# A nanobody against an acyl carrier protein, swap by swap

The starting design was a 112-residue nanobody set against a largely helical surface of an acyl carrier protein from Acidobacteriota. All structures and binding outcomes here were computed, and none was measured.

Target sequence: METIQQLETIQQHCIKLIATAKKVPPETLSPASTFDEVGLDSLDKVTLAFDVEEAYDIAIPESALATIDNIGAMAAAIQQAVAAKPVTPDSQTSTA

Starting design: EVQLVESGGGLVQAGGSLRLSCVASGISLSGDILAWYRQPPGNERDWVATIKNTRTRRADSVKGRFTVSRDNAKNTLYLQMNSLEPEDTATYYCWDDDNKIWGQGTLVTVSS

Backbone model:
């Protein structure tokens, strides 16, 4: 199902970004991994938000970002923000 | 030598405004992830606001009151603080995340 697969794809994308930022193997992270557990401080969390907002062309509300404390919650917030956008054809949005 | 120097702090009454500056020397701030932090008396240093290019974010506690900006020609990061409250009293620090350097801090005191 596209929605479940989309969430899993977003989760893996967040894992990759965090793994790169903290220089840890992505295999050590999961959606259940908390930002505290992986050592993300407030700036790291904001930097991650900038990266995902740019990548998905979305805006994550500051109140939502404040409540996000793990990778799964971040992925869910991204999915919600993507769903709130006007619909775009998949083949046209991937053209860079 | 790479250095960040904050200025603009001082004593201000509640409801007032201040503009803090953070001037860099030895590096260009353009394109960097830049942040303001603050350390209230007797407390830990807390994140306040961050800017990268045109994107900005700020802590919920300062939303709608503080605005971070930069002037690349002056190699300066700014923090515009409006509607100041006594809880905003702190030493404010700028941070360049790309170069991993702190400024020395500027004290802001907000009185009732």
């Amino acid at each position: 199902m596209e929605t479940i697969q989309q969430l899993e794809t977003i989760q893996q994308h967040c894992i990759k970004l965090i793994a790169t930022a903290k220089k840890v193997p992505p295999e050590t992270l999961s959606p259940a991994s908390t930002f505290d557990e992986v050592g993300l401080d407030s700036l790291d969390k904001v930097t991650l938000a900038f990266d995902v907002e740019e990548a998905y062309d979305i805006a994550i509300p500051e109140s939502a970002l404040a409540t996000i404390d793990n990778i799964g919650a971040m992925a869910a917030a991204i999915q919600q923000a993507v769903a709130a956008k006007p619909v775009t054809p998949d083949s046209q949005t991937s053209t860079a | 030598e790479v250095q960040l120097v904050e200025s603009g702090g001082g004593l201000v009454q509640a409801g007032g405004s201040l503009r803090l500056s953070c001037v860099a020397s030895g590096i260009s701030l353009s394109g960097d992830i830049l942040a303001w932090y603050r350390q209230p008396p007797g407390n830990e240093r807390d994140w306040v606001a961050t800017i990268k290019n045109t994107r900005t974010r700020r802590a919920d506690s300062v939303k709608g009151r503080f605005t971070v900006s930069r002037d690349n020609a002056k190699n300066t990061l700014y923090l515009q603080m409006n509607s100041l409250e006594p809880e905003d009293t702190a030493t404010y620090y700028c941070w360049d995340d790309d170069n991993k350097i702190w400024g020395q801090g500027t004290l802001v005191t907000v009185s009732s």

Residues are numbered sequentially along each chain, not by an antibody scheme. The binder's CDR2 supplied much of the interface: T50 lay against target L43, V46 and F50, K52 rested on target F50, and R55 and R57 formed salt bridges with target E53. Framework W47 covered target S42 and V46, while framework D60 sat near the like-charged target E62. In CDR1, I33 touched target T47, and in CDR3, W95 and D97 met target L43.

## CDR2 and the surface around target F50

The first mutant, D32N with T50A, was predicted to bind more strongly than the starting design. Binder position 32, in CDR1, made no lasting contact before or after. Alanine at binder position 50 kept only the contact with target F50, but binder A35, Y37 and W47 now reached target L43. The smaller side chain may have let that face settle closer, although neither swap was tested alone. Both were kept, making this the incumbent, the best design so far and the basis for the next mutant.

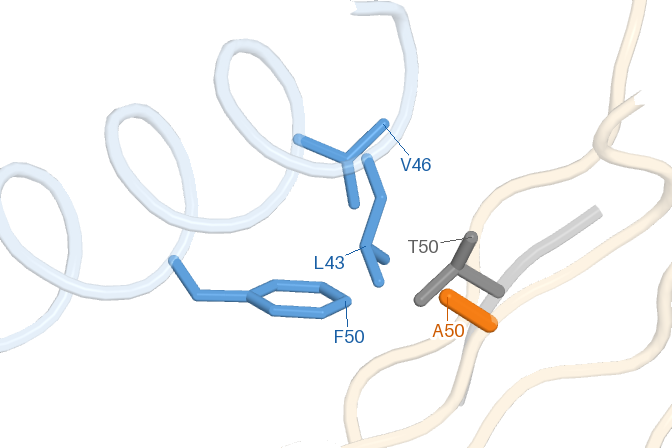
T50A beside target L43, V46 and F50, with the old side chain gray, the new one orange and target residues blue. In every panel, a dashed line is a polar contact in that particular model; the text follows the consensus of the predictions, so the two can differ.

R55V and R57E, applied together in CDR2, yielded a far looser binder in the prediction. Both arginines had paired with target E53, and R57 had also hydrogen-bonded to the backbone of target I60. The mutant could not be placed reliably, so its contacts were unknown. Removing positive charges and adding a negative one beside an acidic patch was a plausible cause.

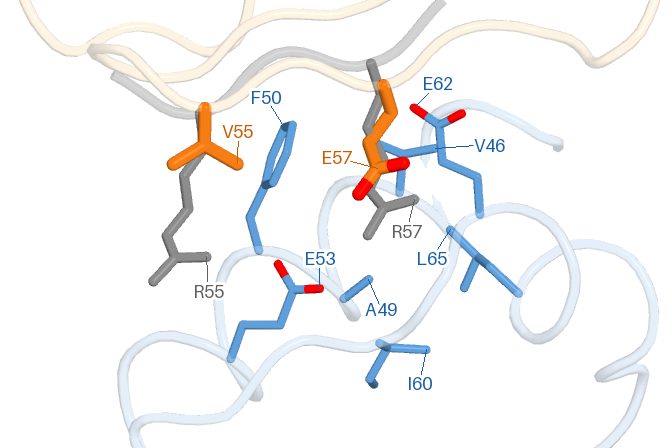
R55V and R57E with target F50, E53, I60 and their neighbors.

The A50I mutant seemed, as modelled, to bind less strongly than the incumbent. Isoleucine reached target L43 and V46 as well as F50, but binder A35 lost its hold on target L43. Extra bulk here probably propped the surfaces apart, so a residue could gain contacts while the design lost ground.

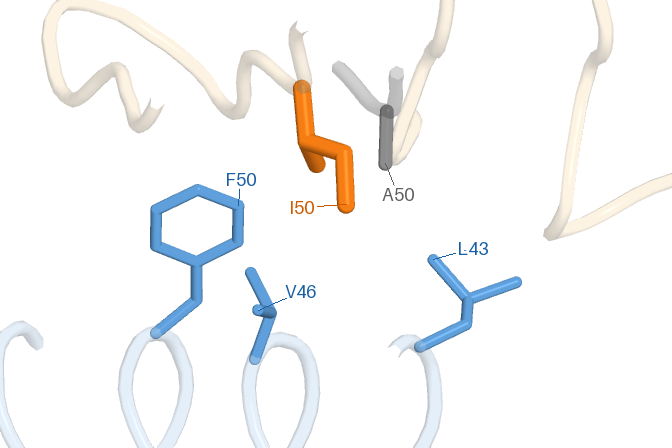
A50I beside target L43, V46 and F50.

## CDR1 and CDR2 along target T47 to E54

I33Q was evaluated in CDR1, and the computed call was neutral. Glutamine kept the packing against target T47, added a hydrogen bond to it and reached target F50. The new bond may only have repaid the cost of taking a polar group out of water. The incumbent kept I33.

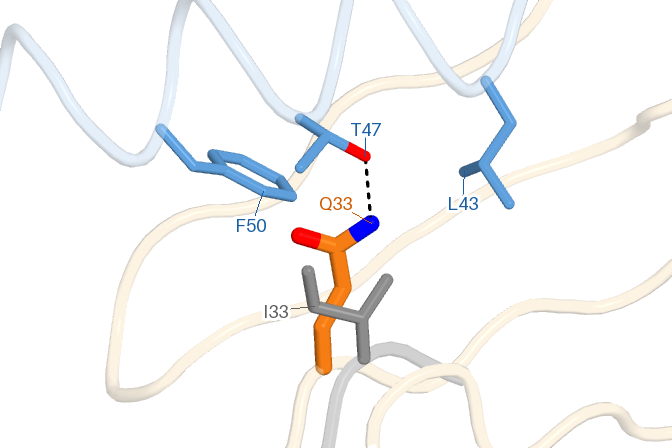
I33Q with target L43, T47 and F50.

The K52T mutant was predicted to be a far weaker binder than the incumbent. This CDR2 lysine had lain against target F50 and formed salt bridges with target D51 and E54. No dependable pose emerged with threonine, leaving the cause uncertain, but a short, branched side chain might not have reached the target's aromatic ring.

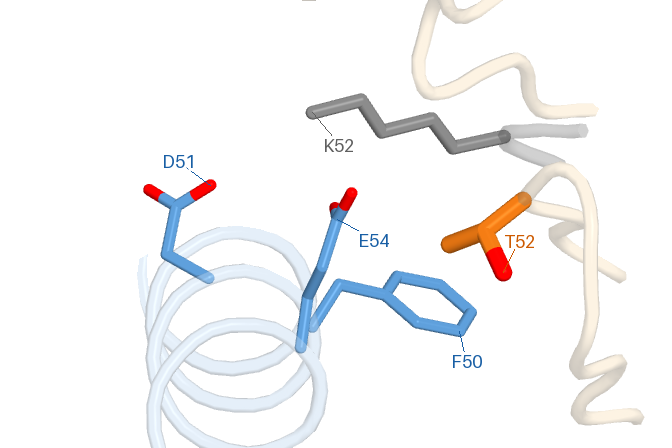
K52T near target F50, D51 and E54.

The binder carrying I33V and R55W underperformed the incumbent in predicted binding. Valine shortened the side chain that had touched target T47, and tryptophan could not reproduce arginine's salt bridge to target E53. The mutant's placement was uncertain, and the loss could not be assigned to either swap.

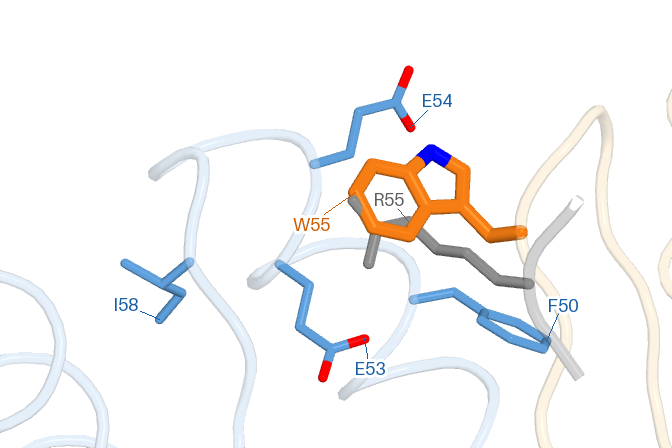
R55W among target F50, E53, E54 and I58.

The mutant combining A50T and N53D was expected to show weaker binding than the incumbent. Binder N53, in CDR2, had only grazed target E54, and aspartate made no stable contact. Threonine regained target L43 and V46, while binder A35, Y37 and W47 all lost target L43. This reversal of the first mutant's gains supported a need for a small residue at binder position 50, though the added negative charge could also have contributed.

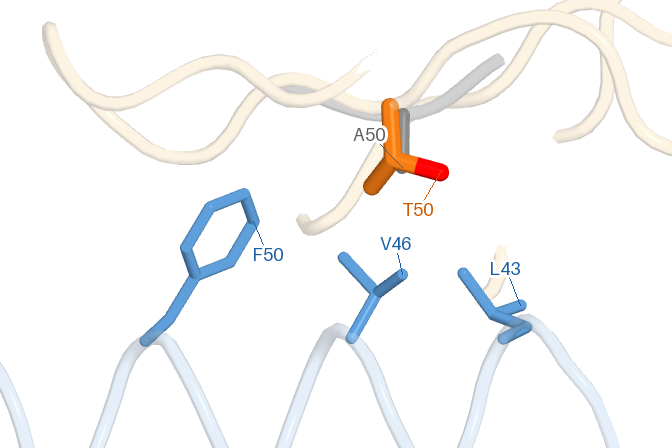
A50T beside target L43, V46 and F50.

I33R, applied to the incumbent, yielded a looser modelled binder. Arginine lay against target T47 and F50 and formed a salt bridge with target D51, but binder A35 and D97 both came away from target L43. Accommodating the long side chain apparently cost more around that leucine than the new charge pair returned.

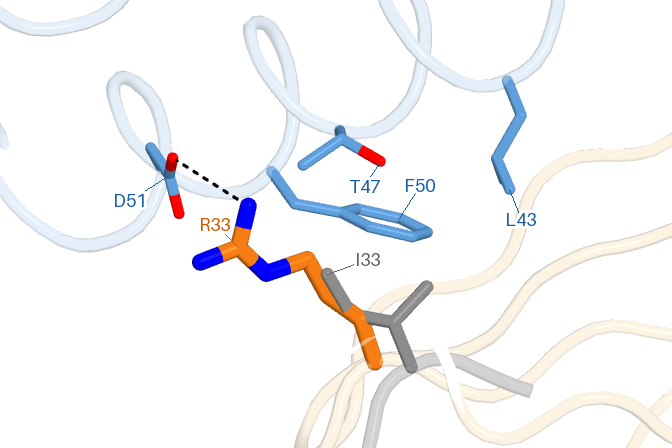
I33R with target L43, T47, F50 and D51.

## CDR3 at target L43, and CDR2 at the acidic edge

The D97N mutant appeared in the prediction to bind more strongly than the incumbent. Both aspartate and asparagine at this CDR3 position rested on target L43, so the contacts did not explain the gain. A neutral amide may have been easier than a carboxylate to bury against a leucine on an acidic protein. D97N was carried forward with D32N and T50A.

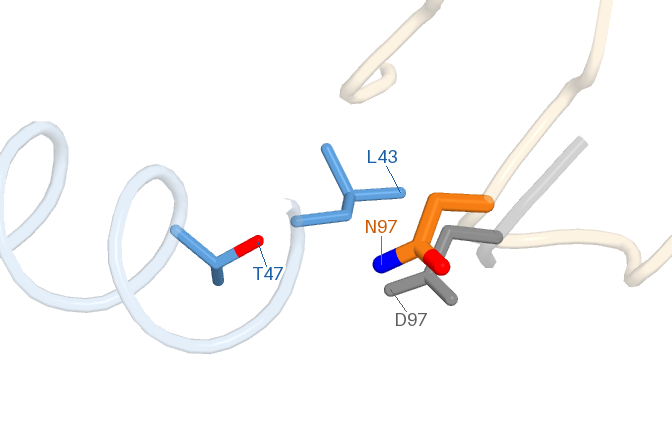
D97N next to target L43 and T47.

W95R was assessed on this new incumbent, and the predicted effect was unfavorable. The CDR3 tryptophan had only brushed target L43, and arginine found no steady partner. So small a change in contact explained little. The ring may have supported the binder's own structure, and it was retained.

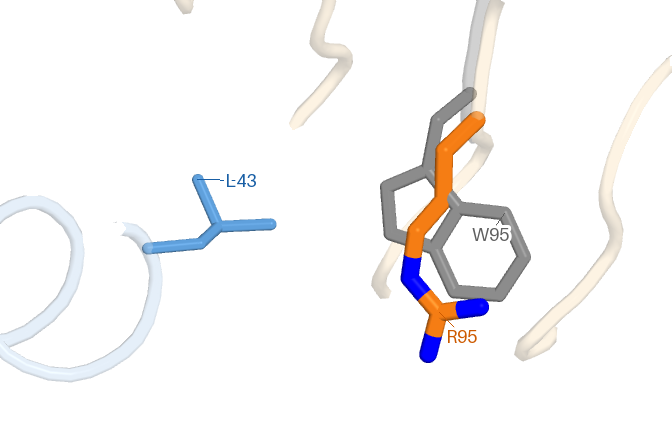
W95R beside target L43.

The R55Y mutant was a far weaker binder than the incumbent, as computed. In the incumbent, R55 lay along target F50 and E53 and hydrogen-bonded to the backbone of target I58. Tyrosine kept only the contact with target F50. Because this swap came alone, it suggested that position 55 needed arginine's flexible reach and charged, hydrogen-donating tip.

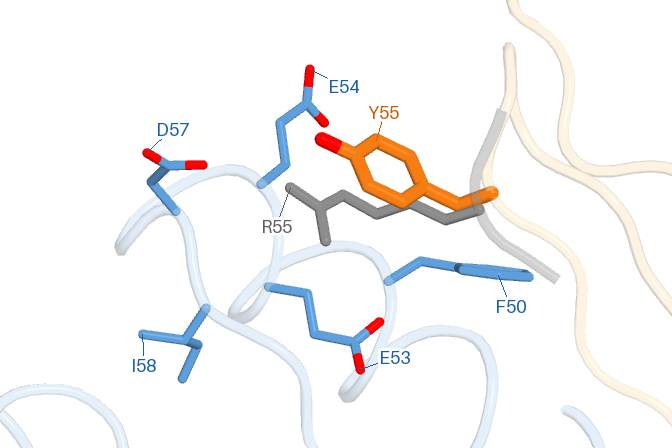
R55Y among target F50, E53, E54, D57 and I58.

Carrying N97I, the binder fell far short of the incumbent in predicted binding. Isoleucine still touched target L43, and framework K63 even gained a salt bridge to target E62, so the contacts left the loss unexplained. Taken with D97N, the result suggested that binder position 97 suited a compact, polar, uncharged side chain, despite its hydrophobic neighbor.

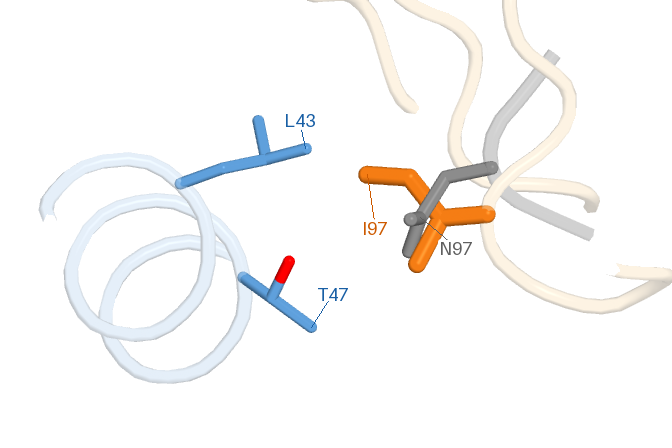
N97I next to target L43 and T47.

The K52L mutant was expected to bind on par with the incumbent. Leucine stayed against target F50 but gave up the salt bridges to target D51 and E54, while binder R55 picked up one with E54. Set beside K52T, this implied that reaching the ring with enough hydrocarbon mattered more here than charge, perhaps helped by R55's compensation. The incumbent kept K52.

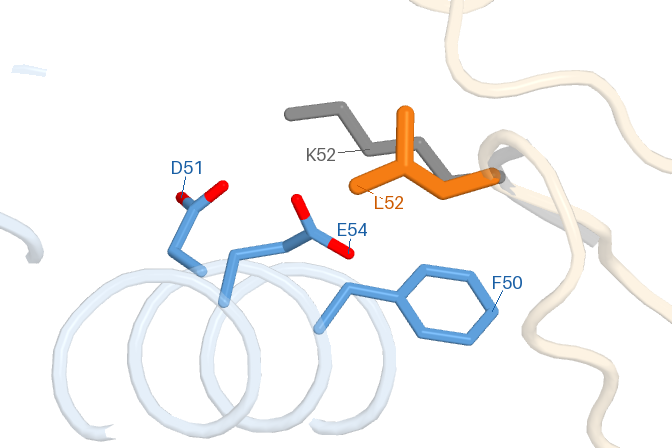
K52L near target F50, D51 and E54.

## CDR2 toward target I60 and E62, with CDR1 alongside

R57Y, applied in CDR2, yielded a far tighter predicted binder. Arginine had contacted target V46, F50 and L65, paired with E53 and bonded to the I60 backbone. Tyrosine preserved that packing and the backbone bond, replaced the salt bridge with a hydrogen bond, and also lay against target A49, E53 and E62.

Nearby, binder R55 moved its hydrogen bond from the backbone of target I58 to that of I60 and touched target A59. The backbone of binder R58 bonded to target E62, while binder K52 lost its bridge to target D51. The ring probably filled this site more fully while its hydroxyl satisfied the polar edge. R57Y joined the incumbent.

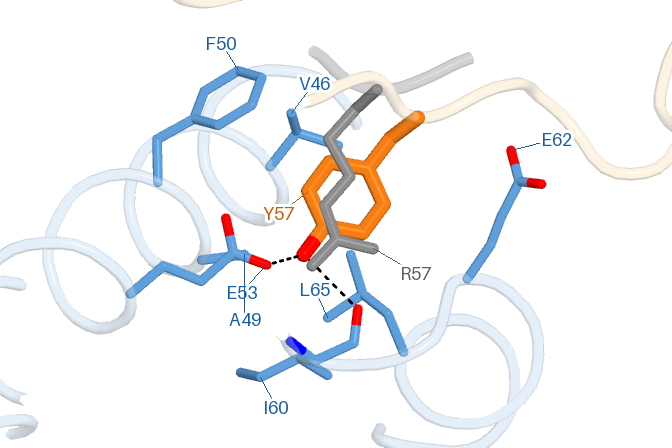
R57Y among target V46, A49, F50, E53, I60, E62 and L65.

The mutant with A35Y and R55H seemed, by computation, to bind far less strongly than the new incumbent. In CDR1, tyrosine kept target L43 and hydrogen-bonded to target T47, which binder I33 no longer touched. Histidine contacted target A59 and hydrogen-bonded to E53, but lacked arginine's salt bridge, its packing on target F50 and its bond to the I60 backbone. Binder Y57 and R58 lost packing on target E53 and E62, respectively, although binder W47 gained a hydrogen bond to target S42. Crowding at position 35, shorter reach at 55, or both could have been responsible.

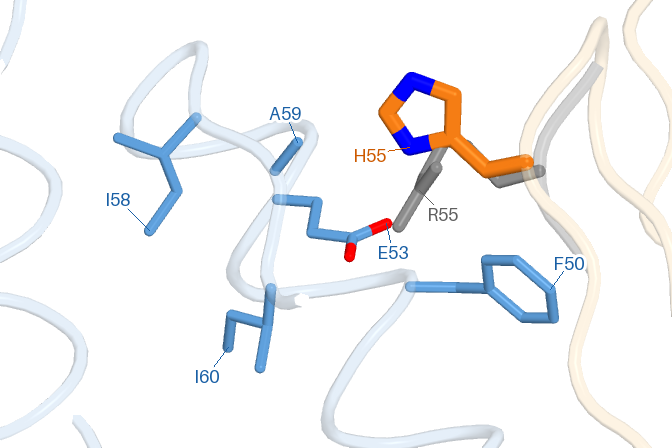
R55H with target F50, E53, I58, A59 and I60.

Y57G was evaluated, and the predicted effect was strongly unfavorable. Glycine merely skimmed target F50, giving up tyrosine's broad packing and its hydrogen bonds. Binder R55 also lost target A59 and I60, and binder K52 no longer lay against target E54. The tyrosine therefore seemed both to fill its own site and to help position its neighbors.

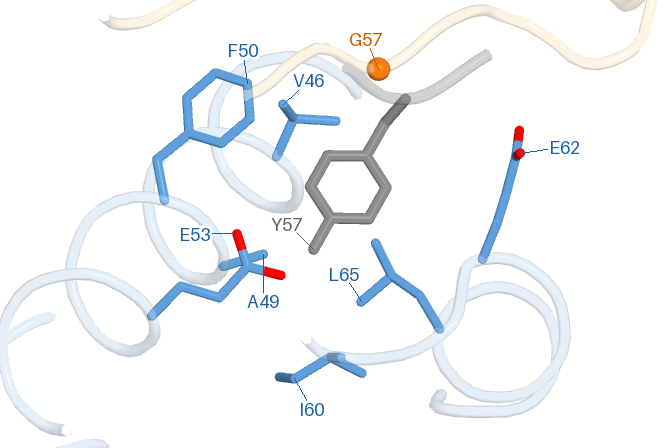
Y57G with target V46, F50, E53, I60 and surrounding residues.

The mutant pairing I33L with R58K was a far weaker predicted binder than the incumbent. Leucine touched target T47 and F50, as isoleucine had. In CDR2, lysine kept the salt bridge and backbone hydrogen bond to target E62 but lost arginine's packing against it. Binder K63 also lost its packing on that glutamate, and binder A35 left target L43. Shape may have mattered even in these conservative swaps, but neither was isolated, and the modest contact changes only partly explained so large a drop.

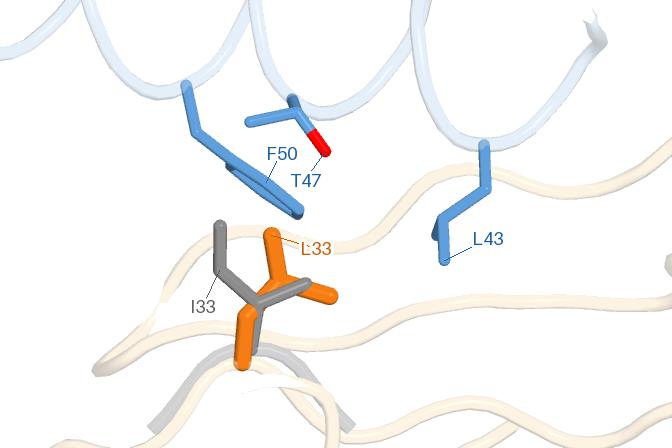
I33L beside target L43, T47 and F50.

## The whole interface

The best design carried D32N, T50A, R57Y and D97N. It was predicted to bind far better than the starting design, and its interface was modelled with confidence.

Final design: EVQLVESGGGLVQAGGSLRLSCVASGISLSGNILAWYRQPPGNERDWVAAIKNTRTYRADSVKGRFTVSRDNAKNTLYLQMNSLEPEDTATYYCWDNDNKIWGQGTLVTVSS

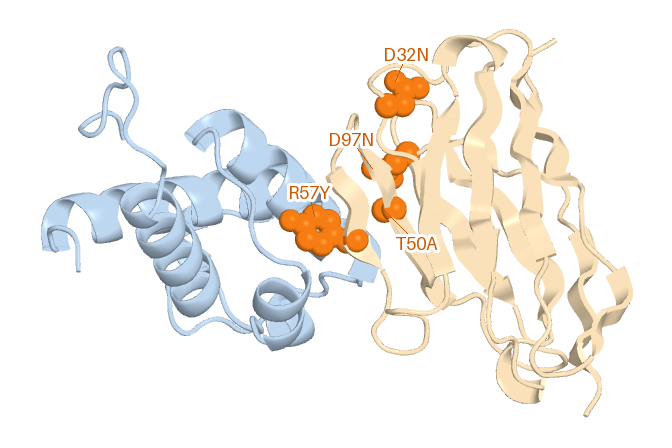
The final complex, with the target pale blue, the binder pale orange and side chains that differ from the start as orange spheres.

The predictions favored a binder that covered the hydrophobic strip of target L43, V46 and F50 while bonding to the acidic residues and loop backbone beside it. CDR2 carried much of this interface. Tyrosine at binder position 57 combined broad packing with hydrogen bonds, and arginine at 55 reached both target E53 and the loop. Binder position 52 accepted lysine or leucine, each long enough to lie on target F50. Binder R58 held target E62, though its contribution was never tested alone.

Around target L43, the predictions favored a close fit: a small alanine at binder position 50, binder A35, Y37 and W47 against the leucine, neutral asparagine at 97 and tryptophan retained at 95. Binder position 33 accepted isoleucine or glutamine, while N32 came along without evidence of a benefit of its own.

The predictions argued against bulk at binder position 50, threonine at 52, replacing R55, emptying position 57, arginine at 33 or 95, and aspartate or isoleucine at 97. An added salt bridge or hydrogen bond was no guarantee of better predicted binding, and every mutant that pulled binder A35 away from target L43 fared worse.